Side-chain substitutions in a minibinder for a YcaO domain-containing protein

The target is a YcaO domain-containing protein from Amycolatopsis.

Target sequence: MYMTTVALAATEGAPQRRLDSNLVVDLLWALAAPELGIQHLRVVTGPGRIRLVVFSVAADARSGALAGKSLCENAIRSAPQLRGWYVEPGAADRPVARSD

Starting minibinder: SMRDREIREFAAEAARLAASFDRGEPPSEAEVERLLRAVLEVFKGGNRLIEDLVNFVRNAVRDGDDELATELLESLRDALERLL

Predicted structure:
């Protein structure tokens, strides 16, 4: 199993926008394609920021690292609740960890 | 049930340890390991997600990564609570 972290940020002018973490979890699970292999999600929300810890079964570390990013990019495209949010670029460079 | 009581106790202890890491007062490796072994005694061979989360916590603690240990202990708590 692989673990990666993803950070989402809201565009400026939304510092009061704190999304409910349970809402974000449910939304992400509804959009999680089976081939991403998502096994567990942890979501922490704050003003204008969402942090995720994503756990996935993947063939390799690259696929494990991309699972969280792909989920979040799909959610941003698909969900009105995430309009004006984006994946922080530094989050894409974060090292993936393996459970073994 | 007795299993449910054990799961609630494990989740509470995971949350307590996570809070200690978050305050900058990391518990000893021995304290964390006692929780992790107790969890594995119940779930070994029966829940791959729980077993993998235990390994992730163990690795973060050994690496001295308190921020990650916090996140992983809270992930372990969340996964345990979903079994109730």
């Amino acid at each position: 199993m692989y673990m990666t972290t993803v950070a989402l940020a809201a565009t400026e002018g939304a510092p009061q926008r704190r999304l409910d973490s349970n809402l974000v979890v449910d939304l992400l699970w509804a959009l999680a394609a089976p081939e991403l292999g998502i096994q567990h999600l942890r979501v922490v929300t704050g003003p204008g920021r969402i942090r995720l810890v994503v756990f996935s079964v993947a063939a390799d570390a690259r696929s494990g690292a991309l699972a969280g990013k792909s989920l979040c990019e799909n959610a941003i495209r698909s969900a009105p609740q995430l309009r004006g949010w984006y994946v922080e670029p530094g989050a894409a460079d974060r090292p993936v960890a393996r459970s073994d | 049930s007795m299993r449910d009581r054990e799961i609630r106790e494990f989740a509470a202890e995971a949350a307590r340890l996570a809070a200690s890491f978050d305050r900058g007062e990391p518990p000893s490796e021995a304290e964390v390991e006692r929780l992790l072994r107790a969890v594995l005694e119940v779930f070994k061979g029966g829940n791959r997600l729980i077993e993998d989360l235990v390994n992730f916590v163990r690795n973060a603690v050994r690496d001295g990564d308190d921020e990650l240990a916090t996140e992983l202990l809270e992930s372990l708590r969340d996964a345990l609570e979903r079994l109730l």

Every structure and outcome here is a computational prediction, with no laboratory measurement behind it.

Candidate 1. Against the target, the Asp52Met/Phe56Trp form is predicted to perform far worse than the running best, here the starting design. Both positions lie on binder helix 3. Asp52 touches target Met1 and hydrogen-bonds to Ser99, while Phe56 nestles among target Met1, Tyr2, Met3, Phe55, Ala97, Arg98 and Ser99. The variant has no reliable placement on the target. Methionine gives up the polar contact and tryptophan may overfill the pocket, but their effects cannot be separated.

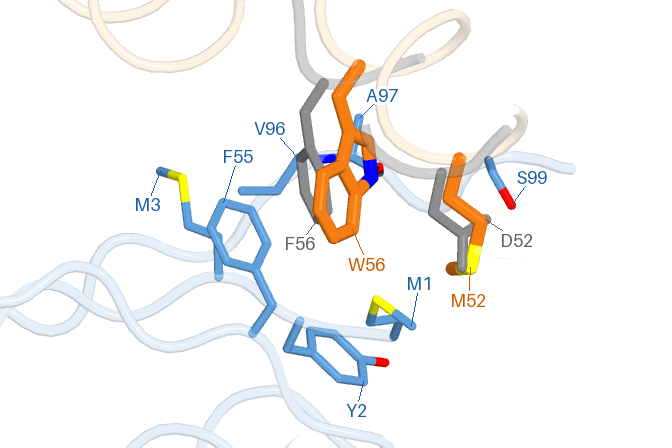
Asp52Met/Phe56Trp near target Met1, Met3, Phe55 and Ser99, with old side chains gray, new ones orange and target residues blue. Each close-up shows one of several predicted models, with close polar atoms joined by dashes; some don't hold up in repeat predictions, and the text doesn't count them.

Candidate 2. For Leu49Lys/Asp78Tyr, the predicted verdict is a severely impaired binder. Leu49, on helix 3, rests against target Met1 and His40, and Asp78, on helix 4, forms a salt bridge with target Arg42. No dependable complex emerges. Placing a charge at a hydrophobic contact could be costly, as could removing the arginine's acidic partner.

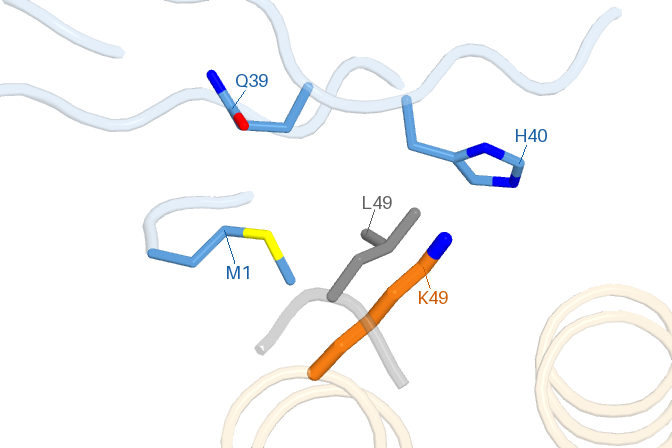
Leu49Lys beside target Met1, Gln39 and His40.

Candidate 3. In summary, Phe56Met/Leu68Arg is a large predicted setback. The binder trades its pocket-filling ring for a flexible chain, and Leu68, which meets target Met3 from helix 4, becomes positively charged. The binding arrangement turns uncertain. Poorer filling of the pocket is one possible cause, and repulsion from the target's arginines is another.

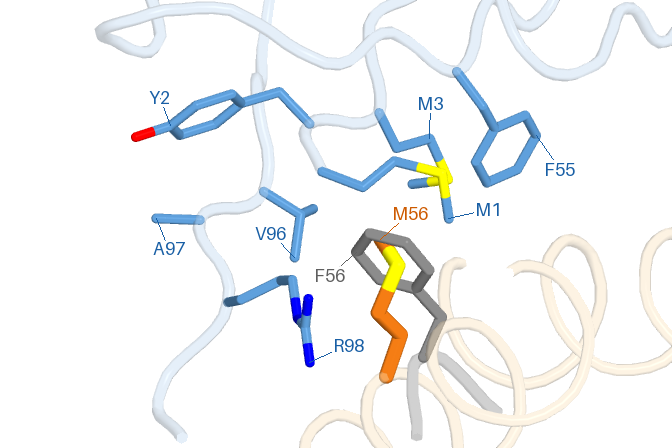
Phe56Met among target Met1, Tyr2, Met3 and Phe55.

Candidate 4. Judged against the running best, Phe56Met/Asp78Asn confers greatly diminished predicted binding. Asparagine keeps the size of binder Asp78 but lacks the charge needed for a salt bridge with target Arg42. That loss coincides with the loss of the Phe56 ring, so neither alone can be blamed for the unresolved complex.

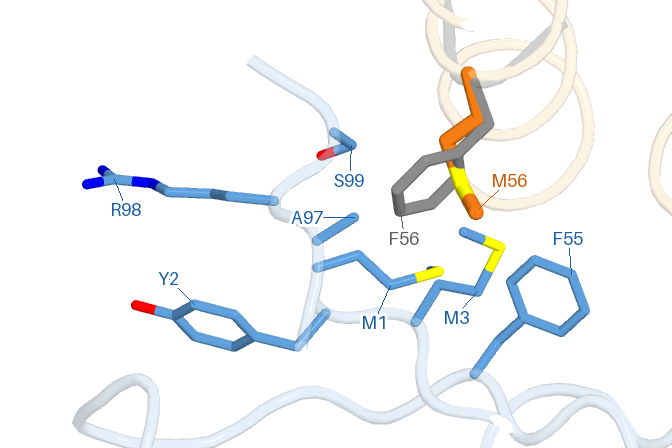
Phe56Met, overlaid on the earlier design's pose, near target Met3, Phe55 and Ala97.

Candidate 5. If Leu68Gln/Ser75Val is introduced, binding is expected to improve greatly. On helix 4, Ser75 touches only target Phe55, whereas Val75 meets both Phe55 and Arg42. Gln68 merely grazes target Met3 and Arg94, where leucine sat firmly against Met3. Elsewhere, binder Asn59 gains a hydrogen bond to the backbone of target Ser99, Glu71 settles against target Arg42, and Glu67 loses its salt bridge with target Arg51. Valine plausibly suits the aromatic ring and the arginine's hydrocarbon stem better than a hydroxyl does, although glutamine may also contribute. Both substitutions are carried forward in the new running best.

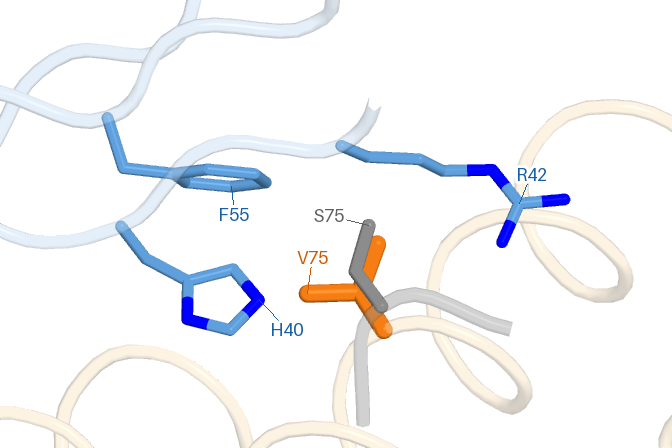
Ser75Val facing target His40, Arg42 and Phe55.

Candidate 6. Asp52Glu/Phe56Leu leaves the binder's predicted hold far looser than that of the running best. Glutamate lengthens the acid lying against target Met1 and Ser99, and leucine puts a smaller, branched group in the pocket. The variant cannot be positioned with confidence. If position 56 is responsible, hydrophobicity alone is not enough there.

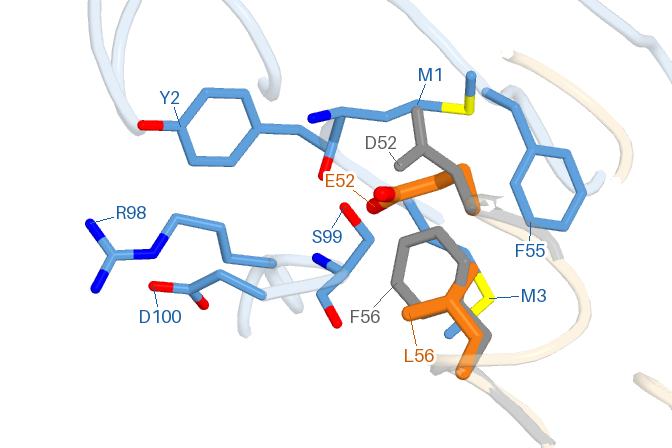
Asp52Glu/Phe56Leu, superimposed on the earlier design's pose, near target Met1, Phe55 and Ser99.

Candidate 7. The Leu49Gln/Phe56His form is computed to perform far worse than the running best. Both substitutions make helix 3 more polar, one against target Met1 and His40 and the other in the pocket. Histidine keeps a flat ring, but a smaller one that is costlier to bury. No trustworthy binding mode appears, perhaps because too much hydrophobic surface is gone.

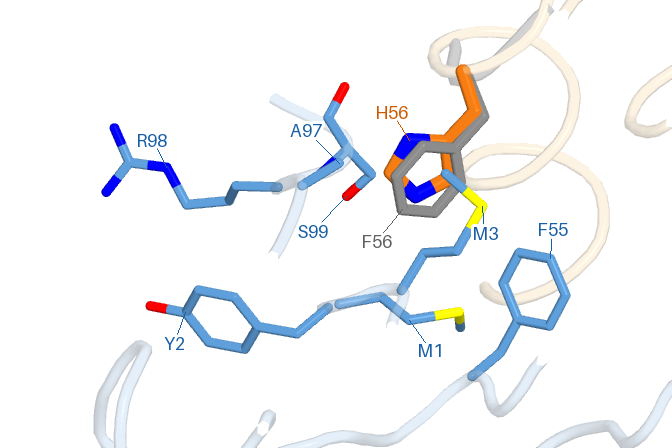
Phe56His, set on the earlier design's pose, among target Met1, Met3 and Phe55.

Candidate 8. The predicted verdict on Phe56Met/Glu71Tyr is a much weaker binder. In the running best, Glu71 on helix 4 forms salt bridges with target Arg42 and Arg51. Tyrosine could stack against an arginine but cannot offset its charge. With the pocket ring also replaced, the model finds no convincing fit.

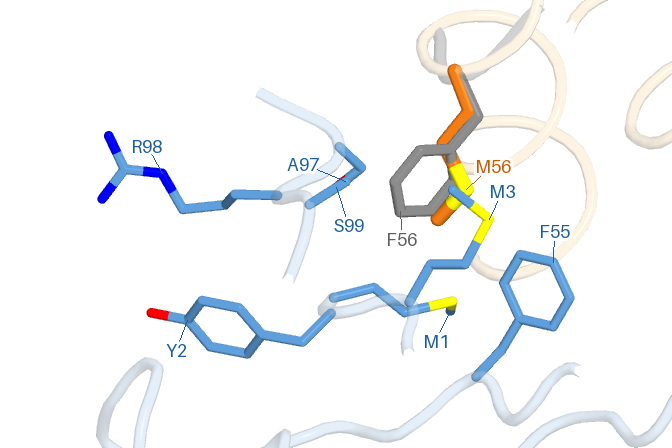
Phe56Met, placed in the earlier design's pose, near target Tyr2, Met3 and Phe55.

Candidate 9. Asn59Tyr/Asp78Glu amounts to a major predicted setback. The binder docks differently. Position 59, on helix 3, exchanges its hydrogen bond to the backbone of target Ser99 for contact with target Arg51, and position 78 leaves target Arg42 for Met3. Tyrosine may be too bulky for the original arrangement, but with the whole binder displaced, these contacts say little about either side chain.

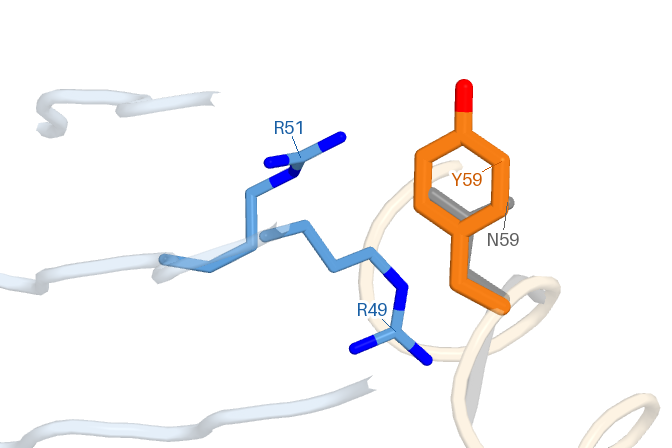
Asn59Tyr near target Arg49 and Arg51, with the old binder overlaid on the new pose.

Candidate 10. Relative to the running best, Phe56Met/Val75Tyr confers sharply reduced predicted binding. Binder Val75 fits against target Arg42 and Phe55, where a long aromatic side chain might hold the surfaces apart. The placement is unreliable, as in every Phe56Met candidate so far, so this is weak evidence of a size limit at position 75.

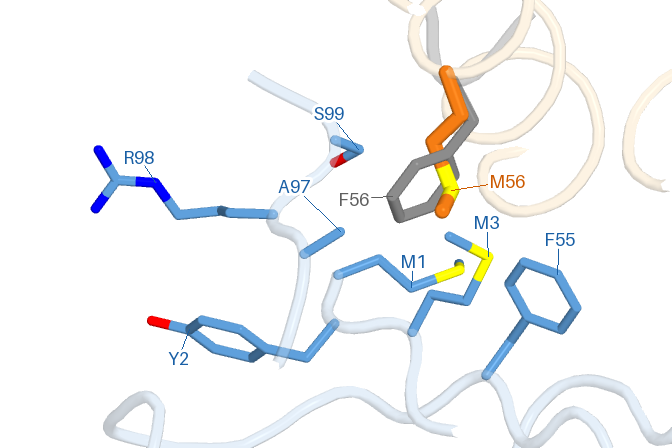
Phe56Met, laid over the earlier design's pose, beside target Met3, Phe55 and Arg98.

Candidate 11. With Phe56Leu/Glu71Phe, binding is expected to weaken greatly. The binder loses both the ring in the pocket and the acid that pairs with target Arg42 and Arg51, and no credible complex results. An aromatic group on helix 4 apparently does not make up for these losses.

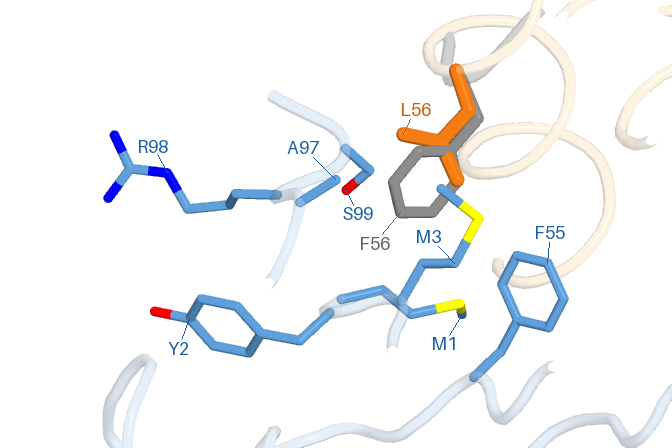
Phe56Leu, shown on the earlier design's pose, among target Met1, Met3 and Phe55.

Candidate 12. Asp52Ser/Asp78Glu leaves the predicted hold tighter than that of the running best. Ser52 keeps the contact with target Met1 but gives up Ser99. Glu78 retains the salt bridge with target Arg42 and adds a hydrogen bond to His40, plausibly through its longer reach. Binder Leu49 now touches target Gln39, and binder Arg82 hydrogen-bonds to that residue's backbone, while Asn59 loses its bond to target Ser99. The credit cannot be divided, but Glu78 is evidently compatible with this arrangement, which points toward Tyr59 as the trouble in candidate 9. Both substitutions join the running best.

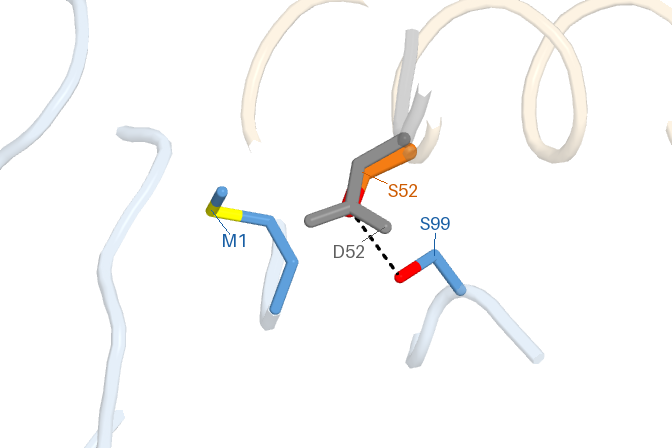
Asp52Ser next to target Met1 and Ser99.

Candidate 13. The Glu74His/Glu78Asp form is predicted to perform worse than the running best. Position 74, on helix 4, only brushes target Arg42 with either side chain. Asp78 loses the salt bridge with Arg42 and the hydrogen bond to target His40, which it now just skims. Binder Leu49 and Arg82 let go of target Gln39, and the salt bridge that Glu67 now makes with target Arg94 in the running best disappears. This supports the longer acid at 78, although removing the charge at 74 may also matter.

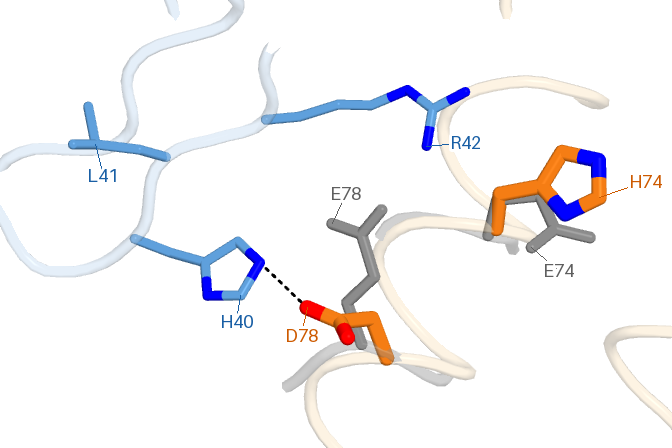
Glu74His/Glu78Asp alongside target His40, Leu41 and Arg42.

Candidate 14. For Glu67Phe/Ala79Arg, the computed verdict is a heavily impaired binder. On helix 4, phenylalanine removes the salt bridge with target Arg94, and arginine replaces a small residue at the fringe of target His40. Both shift the binder's charge in the positive direction, probably a poor match for this arginine-rich surface. The complex is left undefined even though Phe56 is intact.

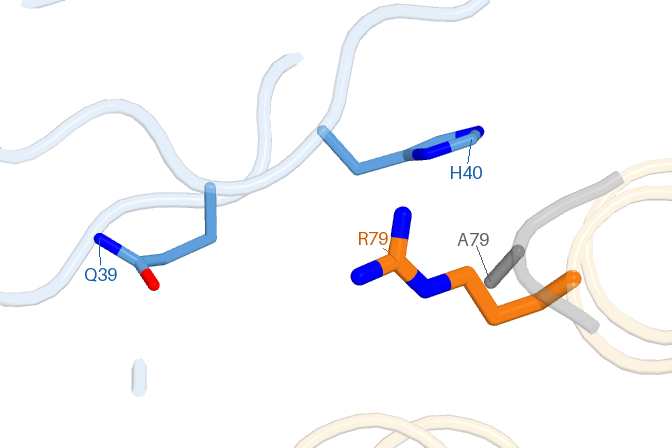
Ala79Arg near target Gln39 and His40.

Candidate 15. Ser52Thr/Gln68Asn comes out as a large predicted setback. Thr52 still touches target Met1, but the shorter Asn68 loses the contact Gln68 makes with target Arg94 in the running best and only glances off Met3. Binder Glu67 loses its salt bridge with Arg94, and Phe56 loses touch with target Met1 and Tyr2, although Glu78 gains packing against target Arg42. Threonine's extra methyl group or asparagine's shorter reach may unsettle the pocket, but the contacts do not show which.

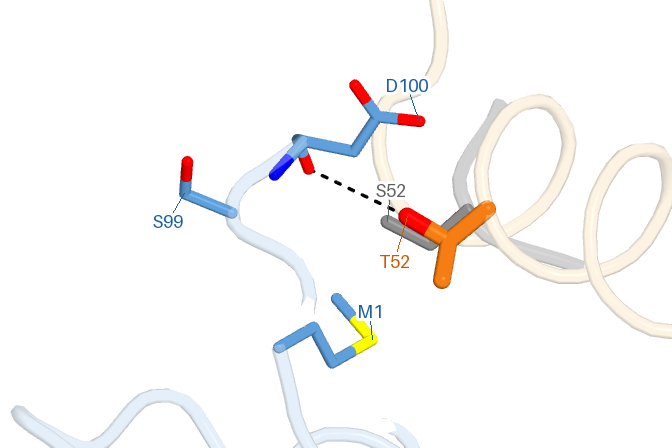
Ser52Thr beside target Met1, Ser99 and Asp100.

Candidate 16. Compared with the running best, Phe56Leu/Ala79Val confers far weaker predicted binding. Valine adds branched bulk near target His40 and is less suited to a helix than alanine. The binder's position is again indeterminate, as with the earlier Phe56Leu candidates, so the missing ring is the likelier cause.

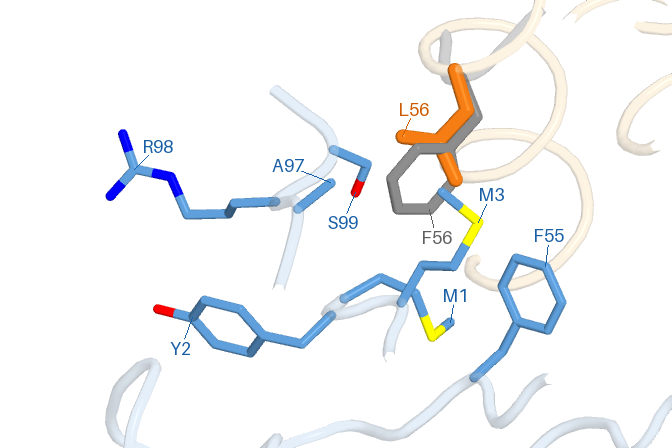
Phe56Leu, mapped onto the earlier design's pose, near target Met3, Phe55 and Ser99.

Candidate 17. If Leu53Ala/Glu71Phe is introduced, binding is predicted to fall steeply. Alanine strips away most of the helix 3 side chain that leans on target Phe55, and phenylalanine abolishes the salt bridges with target Arg42 and Arg51. Either loss could explain why no well-defined complex forms.

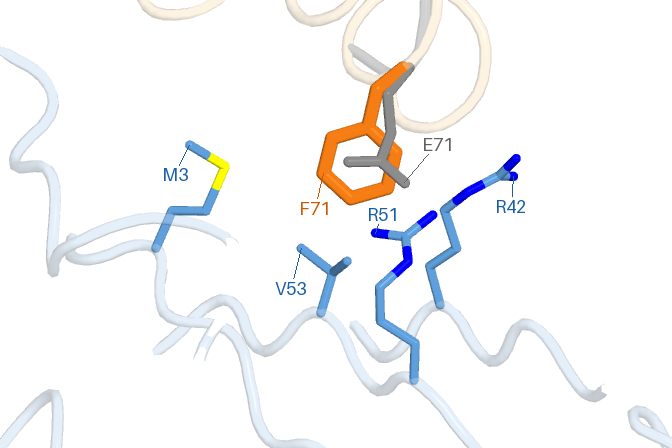
Glu71Phe, overlaid on the earlier design's pose, near target Arg42, Arg51 and Val53.

The best design overall is candidate 12, which carries Asp52Ser/Leu68Gln/Ser75Val/Asp78Glu. Its interface is modelled with confidence, and it is predicted to bind far better than the starting design.

Final sequence: SMRDREIREFAAEAARLAASFDRGEPPSEAEVERLLRAVLEVFKGGNRLIESLVNFVRNAVRDGDDEQATELLEVLREALERLL

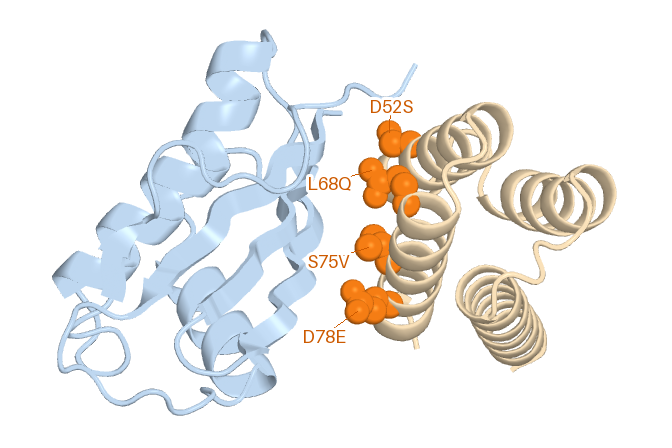
The whole final complex, with the target pale blue, the binder pale orange and side chains that differ from the start as orange spheres.

The predictions favor a hydrophobic center presented by binder helices 3 and 4. Phe56 fills the pocket formed by the target's N-terminus, Phe55 and C-terminal loop. Leu53, Leu72 and the compact Val75 cover target Phe55, while Leu49 lies against target Met1, Gln39 and His40. Every candidate with tryptophan, methionine, leucine or histidine at 56 fares far worse, so phenylalanine is the favored choice, although it is never replaced alone.

Around that center, the predictions favor acids facing the target's arginines: Glu71 for Arg42 and Arg51, Asp65 and Glu67 for Arg94, and Glu78 for Arg42 and His40. Binder Arg82 adds hydrogen bonds to target His40 and the Gln39 backbone. A small serine at 52 and a glutamine at 68 are also favored. The changes to avoid, all judged from paired substitutions, are replacing those glutamates with aromatic or shorter residues, shrinking the central leucines or making them polar, adding positive charge, and adding bulk at 59, 75 or 79.